# Side-chain chemistry at a minibinder interface with a copper chaperone

The site on this Burkholderiales copper chaperone poses a mixed chemical problem. Its strands expose aliphatic side chains among carboxylates and amides, flanked by loops and a helix, so a binder must cover nonpolar surface while accommodating polar groups.

Target sequence: MTIGSEIHVKVRDLTGPQCVERLTQAIQKLDPSALVQFDLQQGFVDVVTTQPEKAVFMAIEEQGFHWRM

Starting 78-residue minibinder: SERAALREQLAFAQRNAVKNFRRLGMRDALAVVDLMMRDGAPGAERRIRETAAALSPDHRLVFRFHVRHLRRDLEELQ

Co-folded model of the target and the binder:
Amino acid sequence: MTIGSEIHVKVRDLTGPQCVERLTQAIQKLDPSALVQFDLQQGFVDVVTTQPEKAVFMAIEEQGFHWRM
Amino acid sequence: SERAALREQLAFAQRNAVKNFRRLGMRDALAVVDLMMRDGAPGAERRIRETAAALSPDHRLVFRFHVRHLRRDLEELQ
Repeated sequence: MTIGSEIHVKVRDLTGPQCVERLTQAIQKLDPSALVQFDLQQGFVDVVTTQPEKAVFMAIEEQGFHWRM
Repeated sequence: SERAALREQLAFAQRNAVKNFRRLGMRDALAVVDLMMRDGAPGAERRIRETAAALSPDHRLVFRFHVRHLRRDLEELQ
């Protein structure tokens, strides 16, 4: 198993389980082995992936979310 | 409610950890999840350290990622 790096990104308007499911599915479509988890209270997504950070940010934006590092 | 949302986040974190630990054959990590849910993160800290030390680097990354999120979610529900 190839280990990627961890991305810790602030995402606006993370509300409810539908957001969690949509973002998880989008990121895992990009990288099926990605680790994805959330801190909904502070609005962060943590992703471990071998994919470039830009690809993850694009996947987040494609789901309609704004992000910041 | 905020506490209901936190419980849902914890449930998701637990299922996500169990799914990945099962897929990777990480039996001791599964026992840690059970211990954390039963006794809380502080009650599991020695077992967390011991389990992490015995894992390969790749499995340790997976283990620490999930434990970190479980620990946070459990602490938020205190």

All structures, and the effect of every substitution, come from computation rather than measurement. Each design is compared with its parent, the best design up to that point. Residues belong to the binder unless identified as the target's.

## The target's strands and adjoining loop

The binder meets the target with helices 1 and 4. In helix 4, R72→V is expected to reduce affinity. Arginine forms a salt bridge with target D39 and a hydrogen bond to the backbone of target F38. Valine makes no lasting contact, suggesting that the position needs reach and a hydrogen-bond donor.

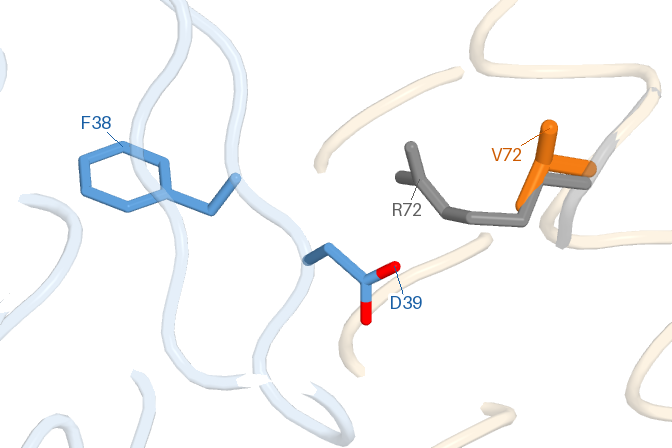
R72→V beside target F38 and D39, with the old side chain gray, the new one orange and target residues blue. The close-ups each come from a single predicted structure, whose polar contacts are dashed; a bond that most other predictions lack is treated as absent in the text.

With Q9→L and R68→L, the modelled interaction gets much weaker. In the parent, Q9 of helix 1 hydrogen-bonds to the backbone of target L40, and R68 of helix 4 pairs with target E6. Leucine can do neither, but the variant has no reliable placement, and the two effects cannot be separated.

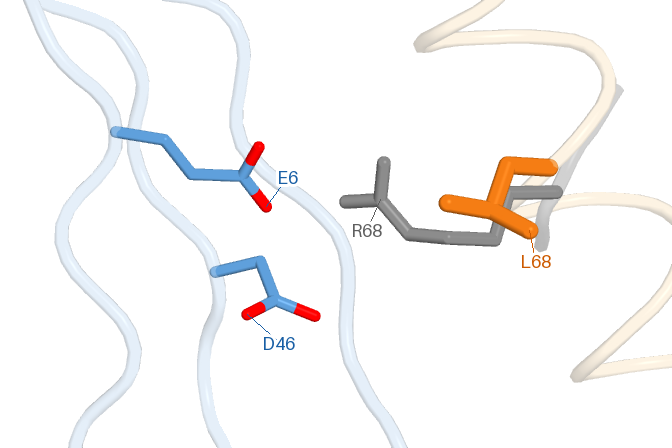
R68→L, overlaid on the parent's pose, near target E6 and D46.

Combining Q9→K with V62→Y is computed to be strongly unfavorable. Lysine adds charge beside target L40, while tyrosine replaces a compact helix 4 residue resting on target L35. Either could be responsible, and the modelled arrangement is too uncertain to interpret.

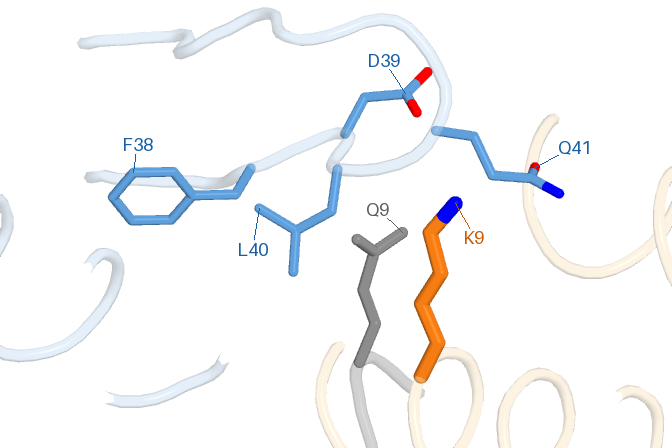
Q9→K with target F38, D39, L40 and Q41.

Q9→R alone is predicted to destabilize the complex. Arginine still lies against target L40 but loses the backbone hydrogen bond. That loss need not be the cause, since the side chain also becomes longer and charged.

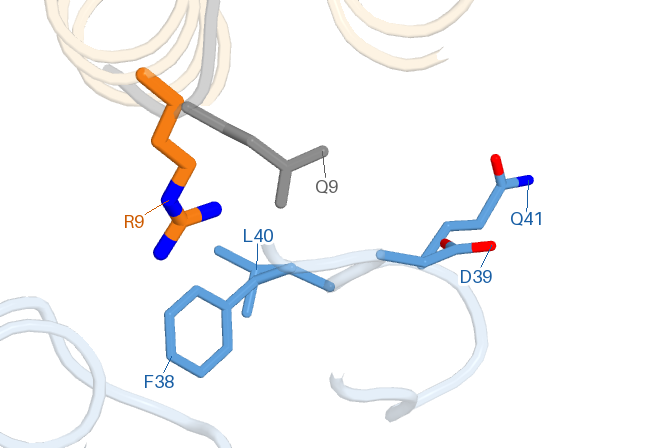
Q9→R with target F38, D39, L40 and Q41.

F65→I is expected to reduce affinity sharply. From helix 4, the phenylalanine ring spreads across target E6, L35, V36, Q37, D46 and V48. The variant cannot be placed with confidence, but a branched aliphatic group is probably a poor replacement for this broad, flat surface.

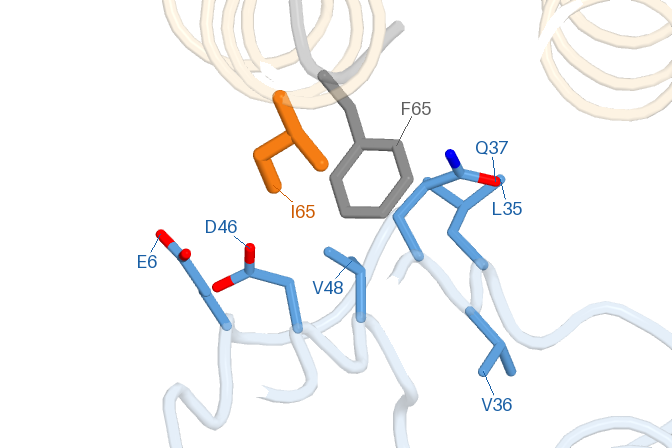
F65→I amid target E6, L35, V36, Q37, D46 and V48.

## The edges of the interface

E76→Y is computed to be strongly favorable. Near the end of helix 4, glutamate only grazes target Q41, whereas tyrosine rests against target D39 and Q41 and hydrogen-bonds to the aspartate. Replacing a negative charge with a donor plausibly suits this acidic spot. The design becomes the parent.

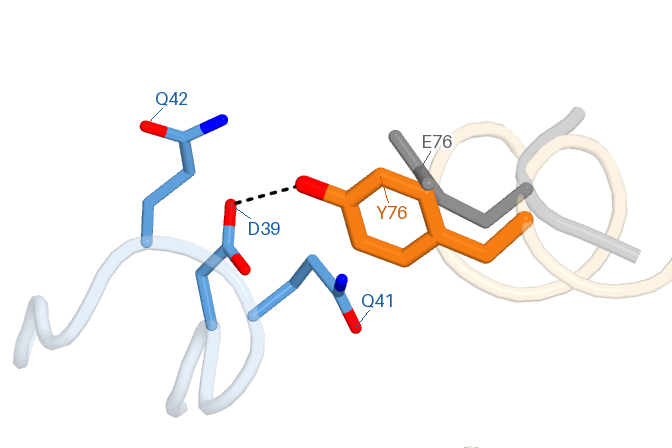
E76→Y near target D39, Q41 and Q42.

E8→W together with Q9→Y is predicted to stabilize the complex. E8 has no persistent contact, but tryptophan reaches from helix 1 to target P17 and E21, probably burying more surface. Y9 stays against target L40 and shifts its hydrogen bond to the backbone of target G16. This comparison cannot divide the credit, and both substitutions carry forward.

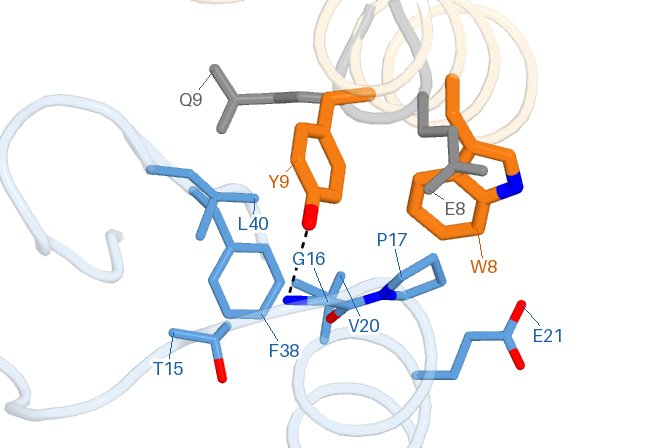
E8→W and Q9→Y with target G16, P17, E21 and L40.

The pair D58→N and Y76→G makes the modelled interaction weaker. In helix 4, N58 keeps contact with target I3 and trades packing against target M1 for a hydrogen bond to its backbone. Glycine gives up the tyrosine's contacts with target D39 and Q41, a likely cause that this design does not isolate.

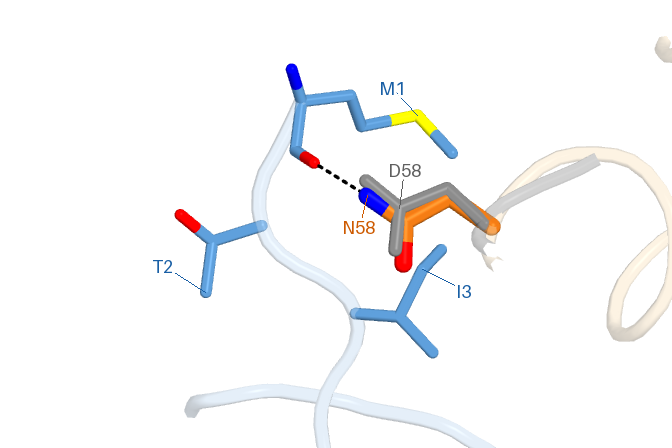
D58→N beside target M1, T2 and I3.

W8→Y with Y9→T leaves predicted affinity about the same. Y8 retains target P17 and touches target V20 instead of E21, while T9 only brushes target F38 and L40. Elsewhere, E2 gains a hydrogen bond to target Q41 and R68 loses a salt bridge to target D46, so gains and losses may cancel. The parent stays.

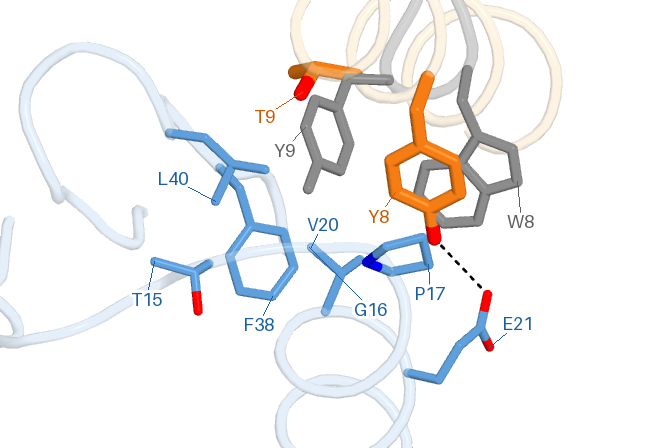
W8→Y and Y9→T with target P17, V20, F38 and L40.

D58→E is computed to be neutral and is not retained. Both acids lie against target M1 and I3, suggesting that the target's N-terminus has room for an extra methylene.

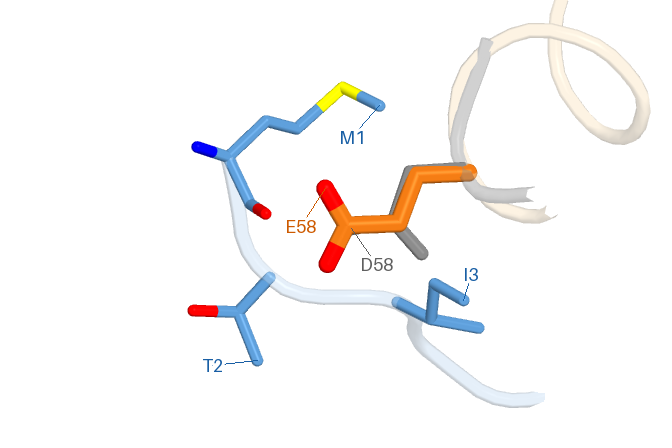
D58→E beside target M1, T2 and I3.

Y9→Q is expected to enhance affinity. Glutamine restores the hydrogen bond to the backbone of target L40, and W8 exchanges target E21 for V20. The slimmer neighbor may let the indole settle better on the target helix. This design becomes the parent, and since it differs from the E76→Y design only by W8, it also supports a benefit from tryptophan itself.

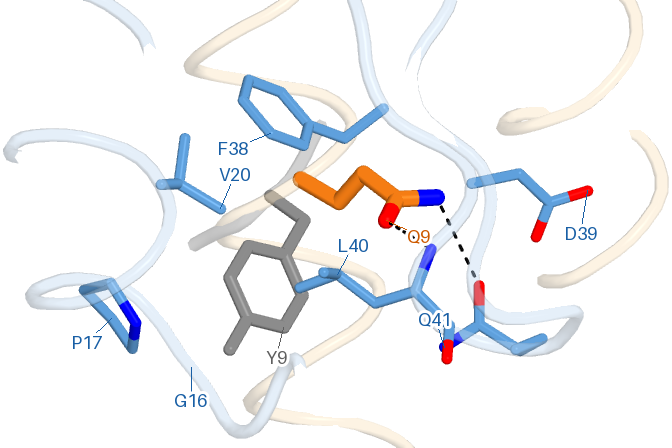
Y9→Q with target G16, P17, V20 and L40.

## The strand face and its polar borders

H69→K with Y76→L is predicted to destabilize the complex greatly. In helix 4, histidine contacts target Q37 and hydrogen-bonds to target D46. Lysine keeps the first contact but leaves the aspartate for the backbone of target F38. Leucine loses the bond to target D39 and scarcely reaches target Q41. Withdrawing partners from both carboxylates may explain the result, though each substitution's share is unknown.

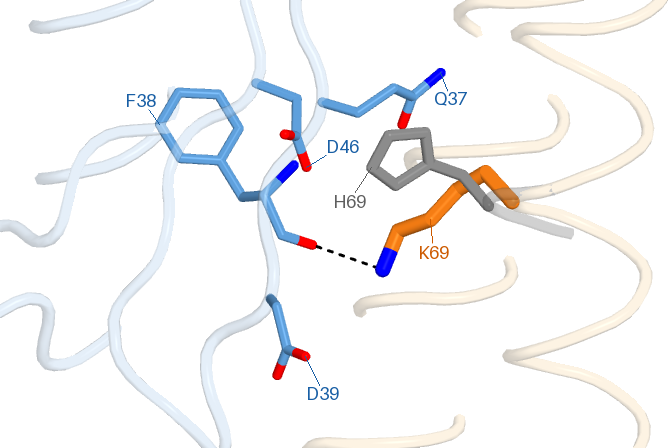
H69→K among target Q37, F38, D39 and D46.

After N16→Q and Y76→Q, the modelled interaction is essentially unchanged. In helix 1, residue 16 moves its hydrogen bond from target Q37 to Q28, and Q76 bonds to target Q41 instead of D39. New hydrogen bonds from K19 to target Q28 and from the A13 backbone to target Q37 may offset the missing ring. The parent is kept.

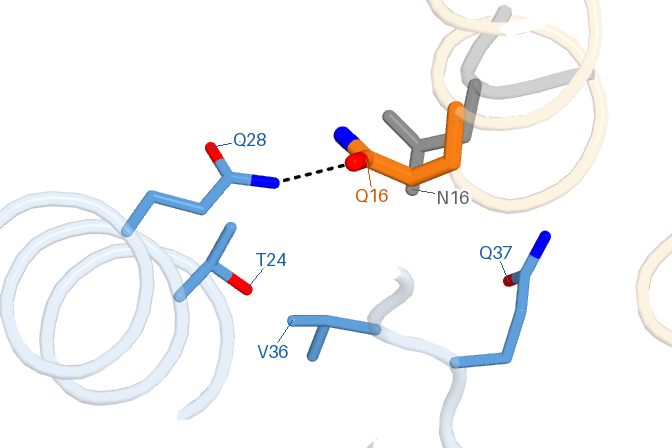
N16→Q with target T24, Q28, V36 and Q37.

F65→N is computed to be unfavorable. Asparagine touches target L35 and hydrogen-bonds to target Q37 but covers much less of the strands, and L61 loses contact with target V48. The penalty is milder than that of isoleucine in the earlier parent, which suggests that the ring supplies shape as well as hydrophobicity.

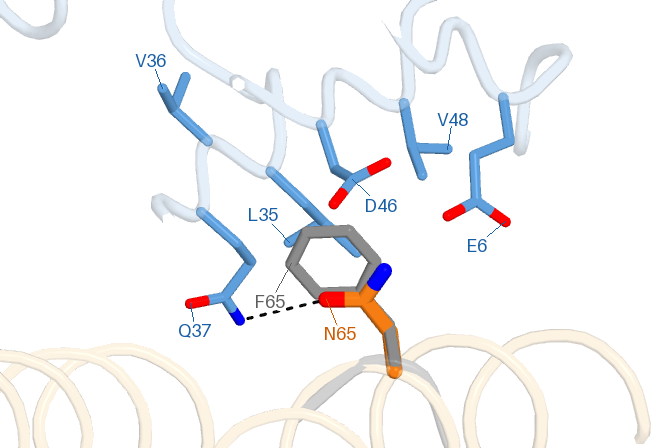
F65→N amid target E6, L35, V36, Q37, D46 and V48.

N20→Y, in helix 1, is expected to reduce affinity. Asparagine hardly meets target L35, whereas tyrosine lies against it and hydrogen-bonds to target Q28 and the backbone of target A34. However, F12 loses its packing and N16 its hydrogen bond with target Q37, and L61 leaves target I3. Accommodating the ring may disturb the wider interface.

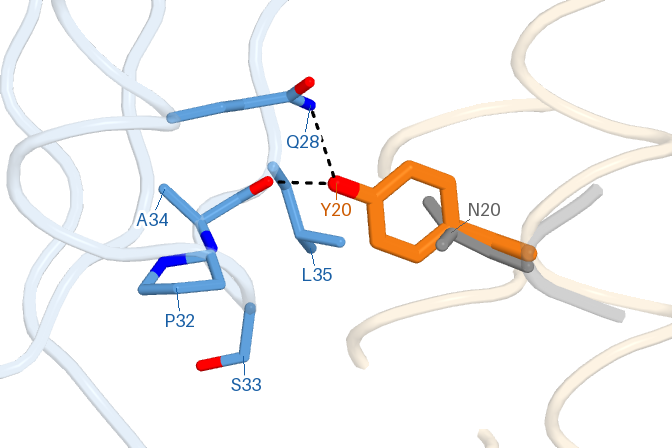
N20→Y near target Q28, A34 and L35.

Q9→V has little effect on predicted affinity and is not carried forward. Valine keeps the packing against target L40 without the backbone hydrogen bond. That bond therefore appears dispensable in this parent, and bulk or charge better explains the results for arginine and tyrosine.

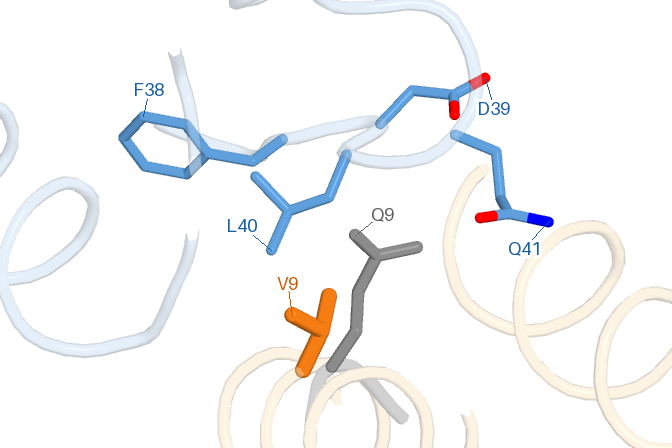
Q9→V with target F38, D39, L40 and Q41.

V62→L with R72→K is computed to be roughly neutral, so the parent stays. Leucine maintains contact with target L35. Lysine loses the salt bridge to target D39 but still lies against it and bonds to the backbone of target F38, consistent with a need for a long donor. A salt bridge gained between R68 and target D46 may also compensate.

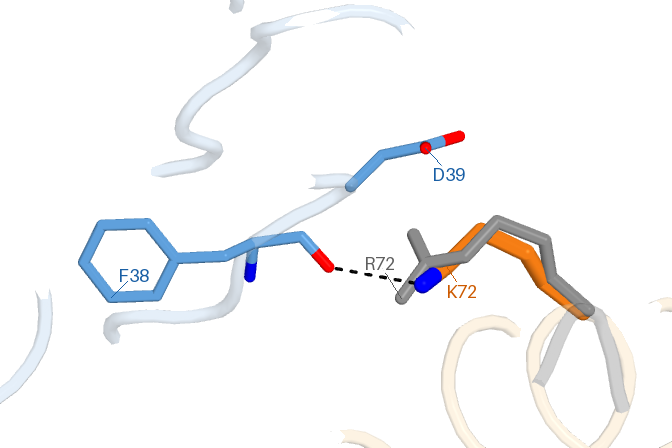
R72→K beside target F38 and D39.

With V62→F, the modelled interaction gets weaker. Phenylalanine touches target L35 as valine does, but neighboring L61 loses target V48. An aromatic ring may be too bulky for helix 4 to sit closely, which would also fit the earlier design containing Y62.

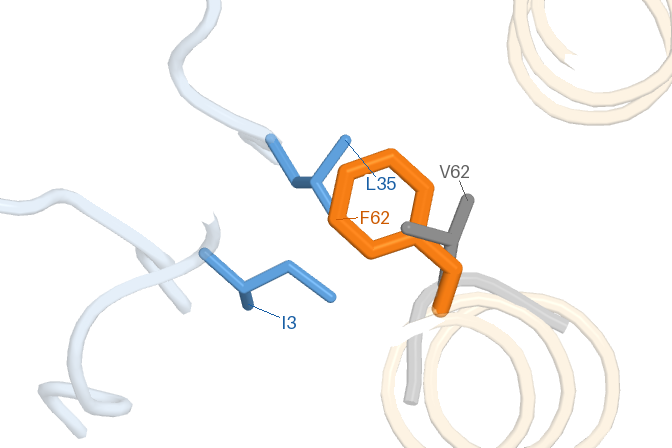
V62→F with target I3 and L35.

## The interface as a whole

The best design overall is the one produced by Y9→Q. It differs from the start by E8→W and E76→Y, has a confidently modelled interface, and is predicted to form a much more stable complex.

Final sequence: SERAALRWQLAFAQRNAVKNFRRLGMRDALAVVDLMMRDGAPGAERRIRETAAALSPDHRLVFRFHVRHLRRDLEYLQ

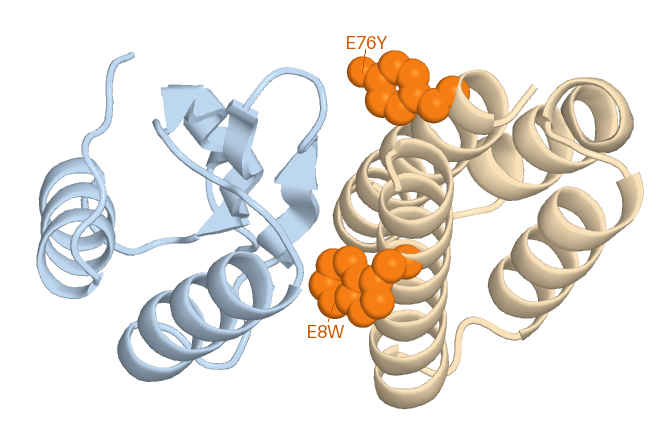
The final complex, with the target pale blue, the binder pale orange, and the substituted side chains W8 and Y76 as orange spheres.

The predictions favor a broad aromatic residue, F65, over the target's strands, supported by L61 and a modest aliphatic residue at 62. Around this center, they favor hydrogen-bond donors facing the target's acids: R68 at target E6, H69 at target D46, and arginine or perhaps lysine at 72 beside target D39. The evidence for R68 and H69 comes only from paired substitutions.

At the edges, the predictions favor tyrosine at 76 against target D39 and Q41, tryptophan at 8 against target P17 and V20, and glutamine or valine at 9 against target L40. They disfavor replacing the ring at 65 with a smaller group, a short nonpolar residue at 72, glutamate at 76, and bulky residues at 9, 20 or 62, even where these add local contacts.